A protein surface that mixes nonpolar side chains, charged groups and exposed backbone poses a chemical problem: a binder must cover the nonpolar parts while compensating the polar ones for the water they lose. The surface studied here belonged to the gamma subunit of sarcosine oxidase from Alphaproteobacteria, and the binder was a 63-residue miniprotein. All structures and binding effects described below were computed predictions, not experimental findings.

The target sequence was: MVETTATAEPLAHYPLDALAAGTRAIGAARLTALGPVSRLAFRGREAAIQAAGEAFGVALPREANRRNTANGRHALWLGPDEWILLAPGADPAPLFAAIETATTGLPHSLVDVSARSVTLEVAGSKAAYVLNQGNPLDLSLDAFPVGTSTRTLFHKAEIVLSRITPDTFHVDVWRSFAPYVWEMLEDARRELA

The starting design, the initial running best, was: MRRLHMVALRNRDRTRFLLIRDLEPDVDATLSDEVPFGDATIRMYRARDPEGRLRVVGAEVVR

Predicted complex (target, then binder):
């Protein structure tokens, strides 16, 4: 067996779980790494959009920046032909198969991205303030109401930002950027202690 | 009132959509981040709000 020196990998030293275990208790802006979520990236038009929504159990929203929810599953609009489909606690393989079957013969793209992304929760009376340290949106409830989801930025990272309740946001981010985003959120929270 | 701006940016052979807030005129803001995104750079700017709190107040797309 030929092994490089990579058996003790530095990246394994900073999984999101380790960072979460060391976090400070700051009630005004609580930061949590959420558990596994099945994630499917869908692109399609017209008939494929309708078929995918029916098979997934959540109609894909046609209105910009909207998030639809049914039975604990969520469909997030990311562009005129792009959605991300979220199913916390579900196995992605059966969902993938059901959508592929329903969209047979309809031009589309479906990719299982469950392992490539994580969800962070930022919750509390100062959650929007913490996010605005690196996010260029107006996060007032008037401009970014509950049920809004969009692709945007947090510092140098691309994220999908969702408002779940008036004081709760979810940040979906590629796993490789998750430690960076976590540390930037911790830096922003530090002033609230 | 600041408006949210949906930007279509080309990343190789596909278009990706990004939501930002345009930087308002007359805000005394300084550059905080430059982010390559597709065929452009997104510049983010920060300023103090009326309560003196520092935050990102807008962005611009630069080719």
């Amino acid at each position: 067996m030929v092994e490089t020196t990579a058996t003790a990998e530095p990246l394994a030293h900073y999984p999101l779980d380790a960072l979460a275990a060391g976090t400070r208790a700051i009630g005004a802006a609580r930061l949590t790494a959420l558990g596994p979520v099945s994630r499917l990236a869908f692109r399609g038009r017209e008939a494929a959009i309708q078929a995918a929504g029916e098979a997934f159990g959540v109609a894909l929203p046609r209105e910009a920046n909207r998030r639809n929810t049914a039975n604990g599953r969520h469909a997030l609009w990311l562009g005129p032909d792009e959605w991300i489909l979220l199913a916390p606690g579900a196995d992605p393989a059966p969902l993938f198969a059901a959508i592929e079957t329903a969209t047979t013969g309809l031009p589309h793209s479906l990719v299982d991205v469950s392992a490539r992304s994580v969800t962070l929760e930022v919750a509390g009376s100062k959650a929007a303030y913490v996010l605005n340290q690196g996010n260029p949106l107006d996060l007032s409830l008037d401009a970014f109401p509950v049920g809004t989801s969009t692709r945007t930025l947090f510092h140098k990272a691309e994220i999908v930002l969702s408002r779940i309740t008036p004081d709760t946001f979810h940040v979906d981010v590629w796993r490789s950027f998750a430690p960076y985003v976590w540390e930037m959120l911790e830096d922003a929270r530090r002033e609230l202690a | 009132m600041r408006r949210l701006h949906m930007v279509a940016l080309r990343n190789r052979d596909r278009t990706r959509f990004l939501l930002i807030r345009d930087l308002e005129p007359d805000v005394d803001a300084t550059l905080s981040d430059e982010v390559p995104f597709g065929d452009a750079t997104i510049r983010m700017y920060r300023a103090r709000d009326p309560e003196g709190r520092l935050r990102v107040v807008g962005a611009e797309v630069v080719r």

The first variant combined R16Y and I20A in the binder's second strand. Arg16 had packed against target Arg151 and formed a salt bridge with Glu158, while Ile20 had touched target Pro136. Swapped into the running best, the pair severely impaired predicted binding. No reliable binding geometry emerged, and neither change could be blamed individually.

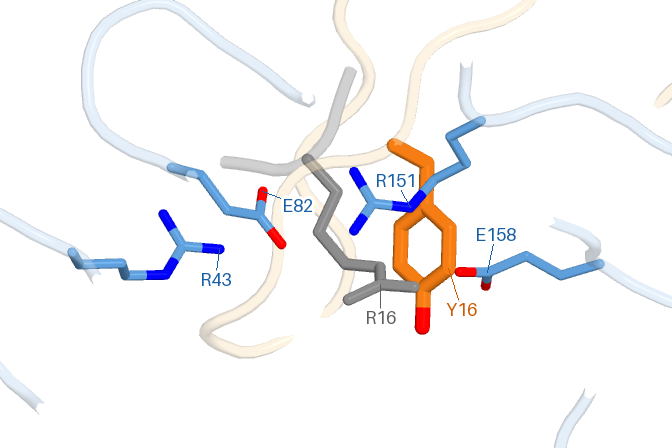
R16Y laid onto the earlier pose, with the old side chain gray, the new one orange, and target Arg43, Glu82, Arg151 and Glu158 blue. Throughout, dashed lines are the polar contacts of just the one model drawn; some don't hold up in repeat predictions, and the text doesn't count them.

In the same strand, F17V replaced a ring that had rested on target Gly79 and Pro80. For this variant, the modelled strength of binding shrank sharply. Valine reached target Trp77 and Gly79 but lost Pro80 and a backbone hydrogen bond to Arg151, suggesting that a short, branched side chain covered this patch poorly.

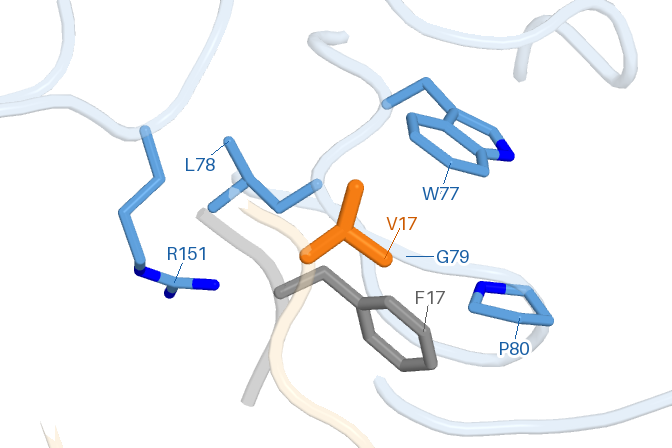
F17V beside target Trp77, Gly79, Pro80 and Arg151.

L19K altered a second-strand leucine that had packed against target Leu137 and Thr150 and paired its backbone with Arg151. Given this change, predicted binding dropped. The binder shifted, with its lysine forming a salt bridge and a backbone hydrogen bond to target Asp138. The ion pair apparently could not replace the original packing and strand pairing.

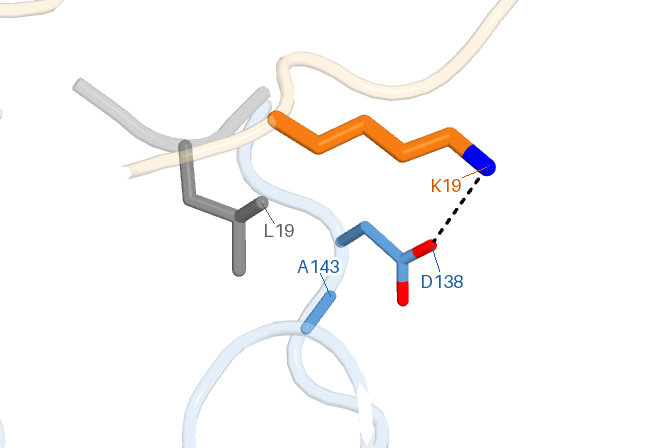
L19K near target Asp138 and Ala143, with the old binder laid onto the new pose.

In the fourth strand, M44F replaced a methionine lying against target Pro136, Leu153 and His155. Put simply, the binder was expected to stick less tightly. Phenylalanine kept the first two contacts but lost His155, which also lost its hydrogen bond to binder Asp33. A rigid ring probably fitted less well than flexible methionine.

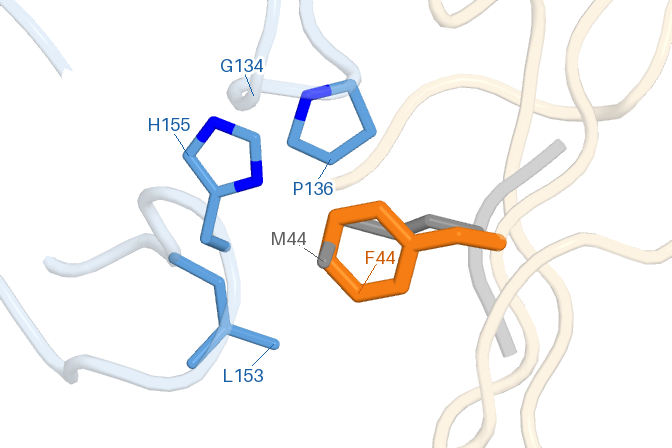
M44F among target Gly134, Pro136, Leu153 and His155.

R12D reversed the charge of a binder loop residue that had no lasting contact with the target. The modelled complex held together less tightly than that of the running best. Aspartate found no partner either, and although distant contacts rearranged, nothing local explained the result.

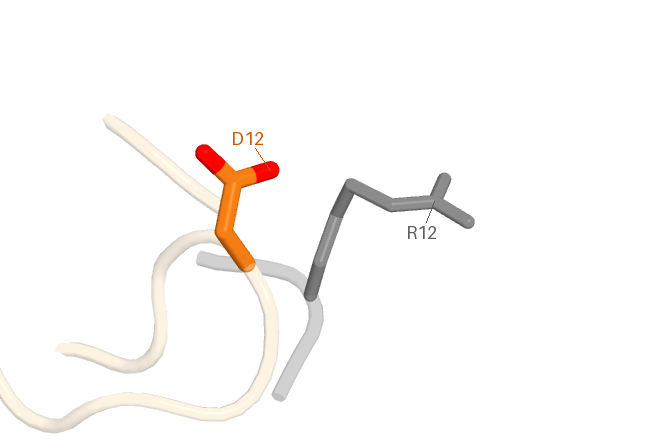
R12D, with no target residue close enough to draw.

E34Q neutralized a third-strand residue that had made a backbone hydrogen bond to target Lys156. Introduced into the running best, it impaired computed binding. Glutamine only grazed Lys156, so the negative charge may have helped hold this strand near the lysine.

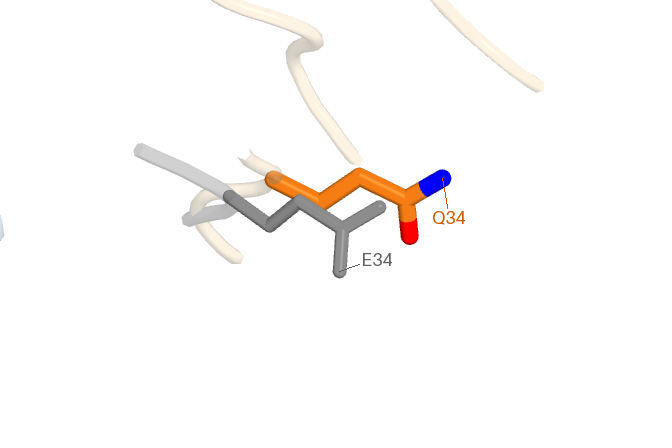
E34Q, with no target residue within drawing distance.

F17P put proline in place of the binder's ring over target Gly79 and Pro80. The predicted strength of binding shrank. The binder moved, leaving Pro17 without a stable contact. Proline lacks both an aromatic face and a backbone amide hydrogen, and either absence could have unsettled the strand.

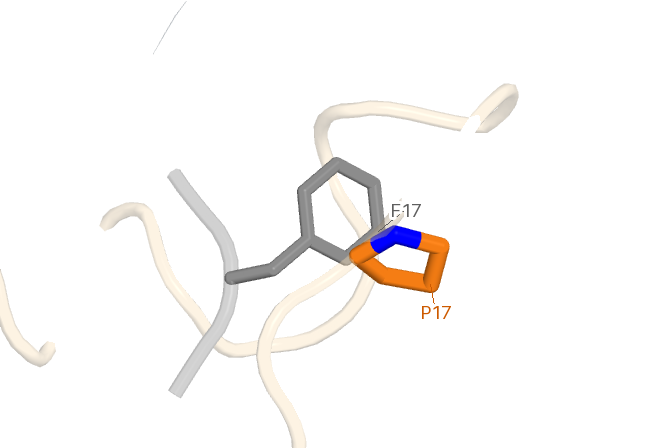
F17P, with the old binder laid onto the new pose and no target residue near enough to show.

R21F replaced a second-strand arginine that had lain against target Leu137 and Asp138 and hydrogen-bonded to the Leu137 backbone. Given this change, modelled binding dropped steeply. Phenylalanine kept only the backbone pairing with target Pro136, presumably because its ring offered this loop no hydrogen-bond donor.

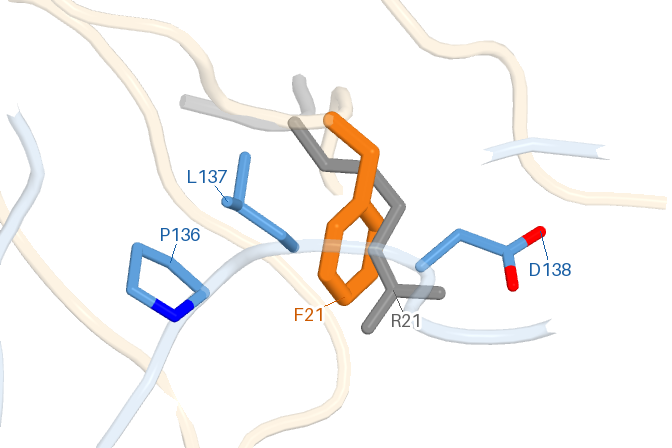
R21F beside target Pro136, Leu137 and Asp138.

M1A and M44P were made together. Binder Met1 had no persistent partner, whereas Met44 had contacted target Pro136, Leu153 and His155. The binder was predicted to stick far less tightly, and it could not be placed with confidence. Proline plausibly disrupted the fourth strand, although its effect was not isolated.

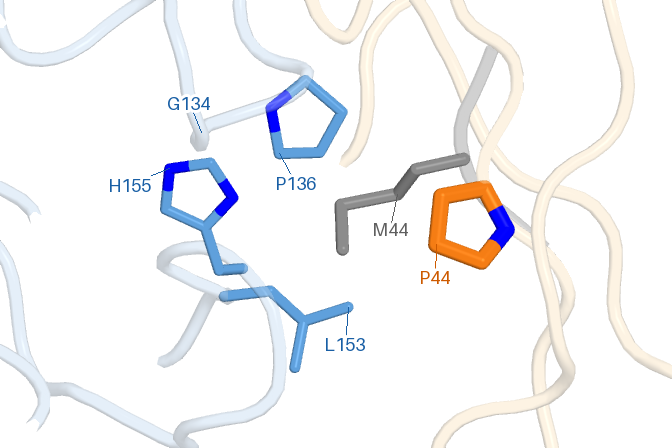
M44P with target Gly134, Pro136, Leu153 and His155.

L19N exchanged the leucine against target Leu137 and Thr150 for a small amide. The modelled complex was less tight than that of the running best. The pose shifted, and asparagine made only a backbone hydrogen bond to target Asp138. Together with L19K, this implied that a nonpolar side chain helped keep the strand in place.

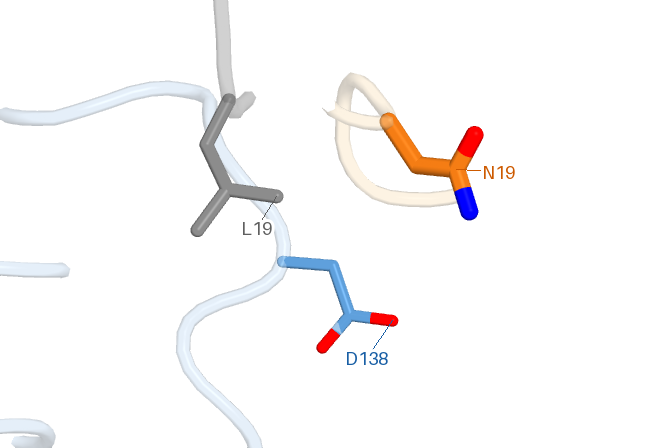
L19N beside target Asp138, with the old binder laid onto the new pose.

The next variant paired M6L, at a first-strand contact with target Trp77, and F17Y, at the ring covering target Gly79 and Pro80. Swapped into the running best, the pair boosted predicted binding. Both residues kept their predecessors' contacts, and binder Arg21 gained a hydrogen bond to the backbone of target Pro136. A better fit was plausible, but neither change could be credited alone. Both were carried forward into the new running best.

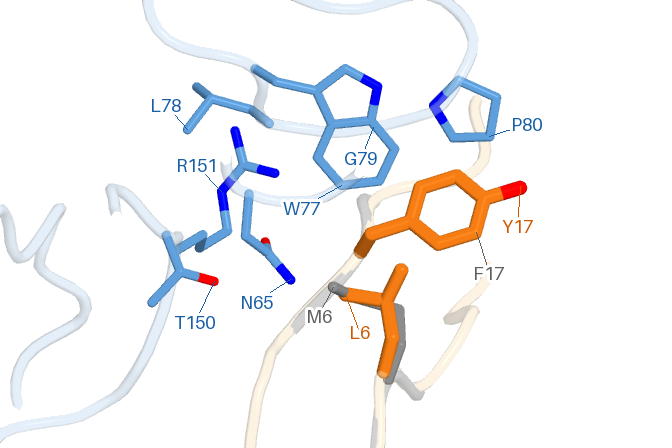
F17Y and M6L near target Trp77, Gly79, Pro80 and Arg151.

Y17T then replaced the tyrosine lying on target Gly79 and Pro80. For this variant, the computed strength of binding shrank. Threonine retained Gly79 and hydrogen-bonded to the backbone of target Leu78, but lost Pro80. As with valine and proline, the missing aromatic ring seemed the likeliest cause.

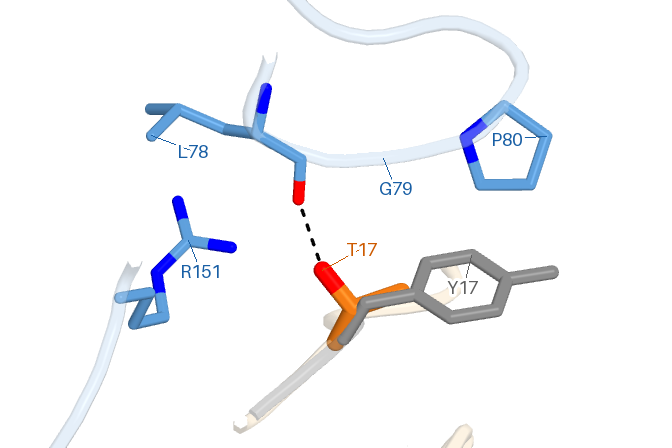
Y17T beside target Leu78, Gly79, Pro80 and Arg151.

R3K and R53K exchanged two binder arginines: Arg3 sat in a loop without regular target contact, and Arg53, in the fifth strand, leaned on target Tyr129. Given these changes, modelled binding stayed roughly level. Lys53 kept Tyr129 and added a salt bridge to target Glu191, perhaps too exposed to water to matter, while Lys3 remained unengaged. Neither change was retained.

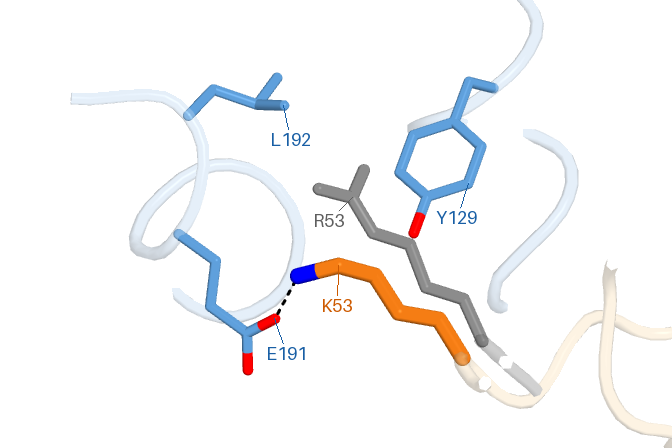
R53K near target Tyr129, Glu191 and Leu192.

R14D and F37H were combined next. Binder Arg14, in the second strand, had lain against the similarly charged target Arg43, and third-strand Phe37 against target Arg151 and Glu158. Put simply, the binder was expected to stick about as before. Asp14 formed a salt bridge with target Arg43 and His37 touched target Leu153 and Glu158, but binder Val35 lost contact with Leu153. Gains and losses may have cancelled, and the pair was not kept.

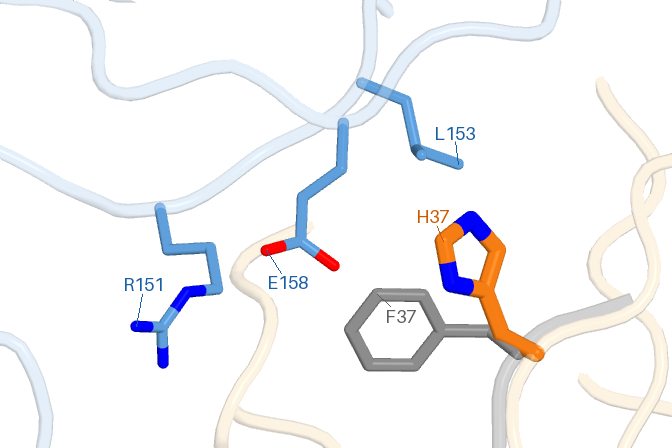
F37H among target Arg151, Leu153 and Glu158.

Another variant joined R21F with D33T. Binder Arg21 had hydrogen-bonded to the backbone of target Pro136 and Leu137, while third-strand Asp33 had touched target His155 and formed a salt bridge with Lys156. The computed complex was far less tight than that of the running best. Phe21 lay along the target loop without side-chain hydrogen bonds, and Thr33 touched Lys156 without an ion pair. The earlier R21F result suggested that losing the arginine could account for much of this.

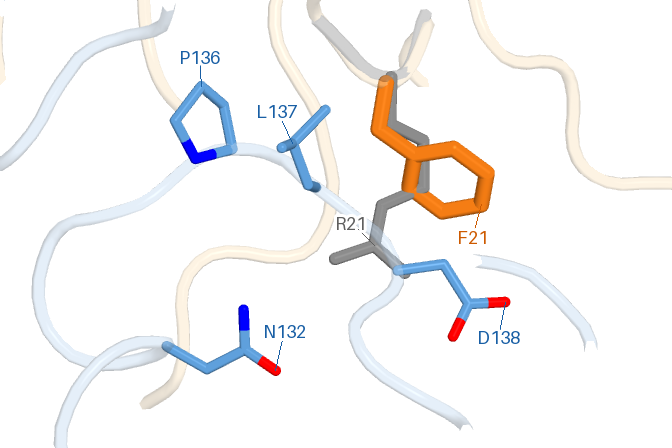
R21F near target Asn132, Pro136, Leu137 and Asp138.

L4Q altered a first-strand leucine that had only brushed target Leu137, Asp138 and Ala143. Introduced into the running best, it boosted predicted binding. Glutamine packed against Asp138 and hydrogen-bonded to the backbone of Asp138 and Ala143. Its amide probably satisfied exposed polar groups that leucine could not, outweighing contacts lost along the binder's second strand. The change was carried forward.

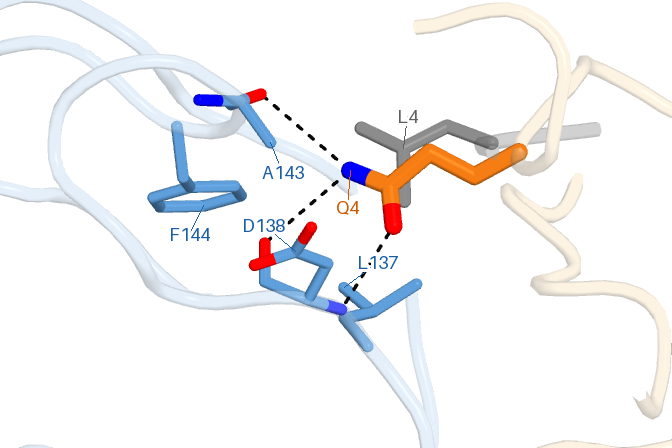
L4Q beside target Leu137, Asp138, Ala143 and Phe144.

The best design overall thus carried L4Q, M6L and F17Y. It was predicted to bind far more tightly than the starting design, through a confidently modelled interface.

Its sequence was: MRRQHLVALRNRDRTRYLLIRDLEPDVDATLSDEVPFGDATIRMYRARDPEGRLRVVGAEVVR

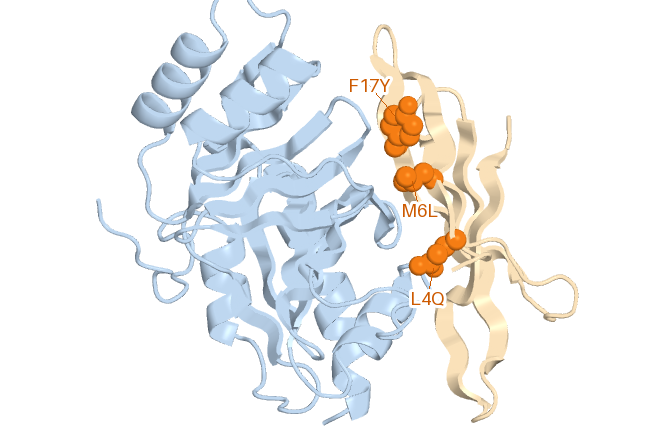
The whole final complex, with the target pale blue, the binder pale orange, and the L4Q, M6L and F17Y side chains as orange spheres.

Taken together, the predictions favored a binder anchored by its second strand: an aromatic ring at position 17 over target Gly79 and Pro80, leucine at 19 against target Leu137 and Thr150, and arginine at 21 along the target loop from Pro136 to Asp138. They also favored glutamine at 4 to meet exposed target backbone, flexible methionine at 44 over target Pro136 and Leu153, and probably acidic residues at 33 and 34 near target Lys156. Binder Leu6 on target Trp77 and binder Arg16 beside target Glu158 belonged to this interface but were never tested alone. The changes to avoid were small residues at 17, polar ones at 19, phenylalanine at 21 or 44, and proline within the strands. None of the variants that introduced a salt bridge at a changed position improved predicted binding.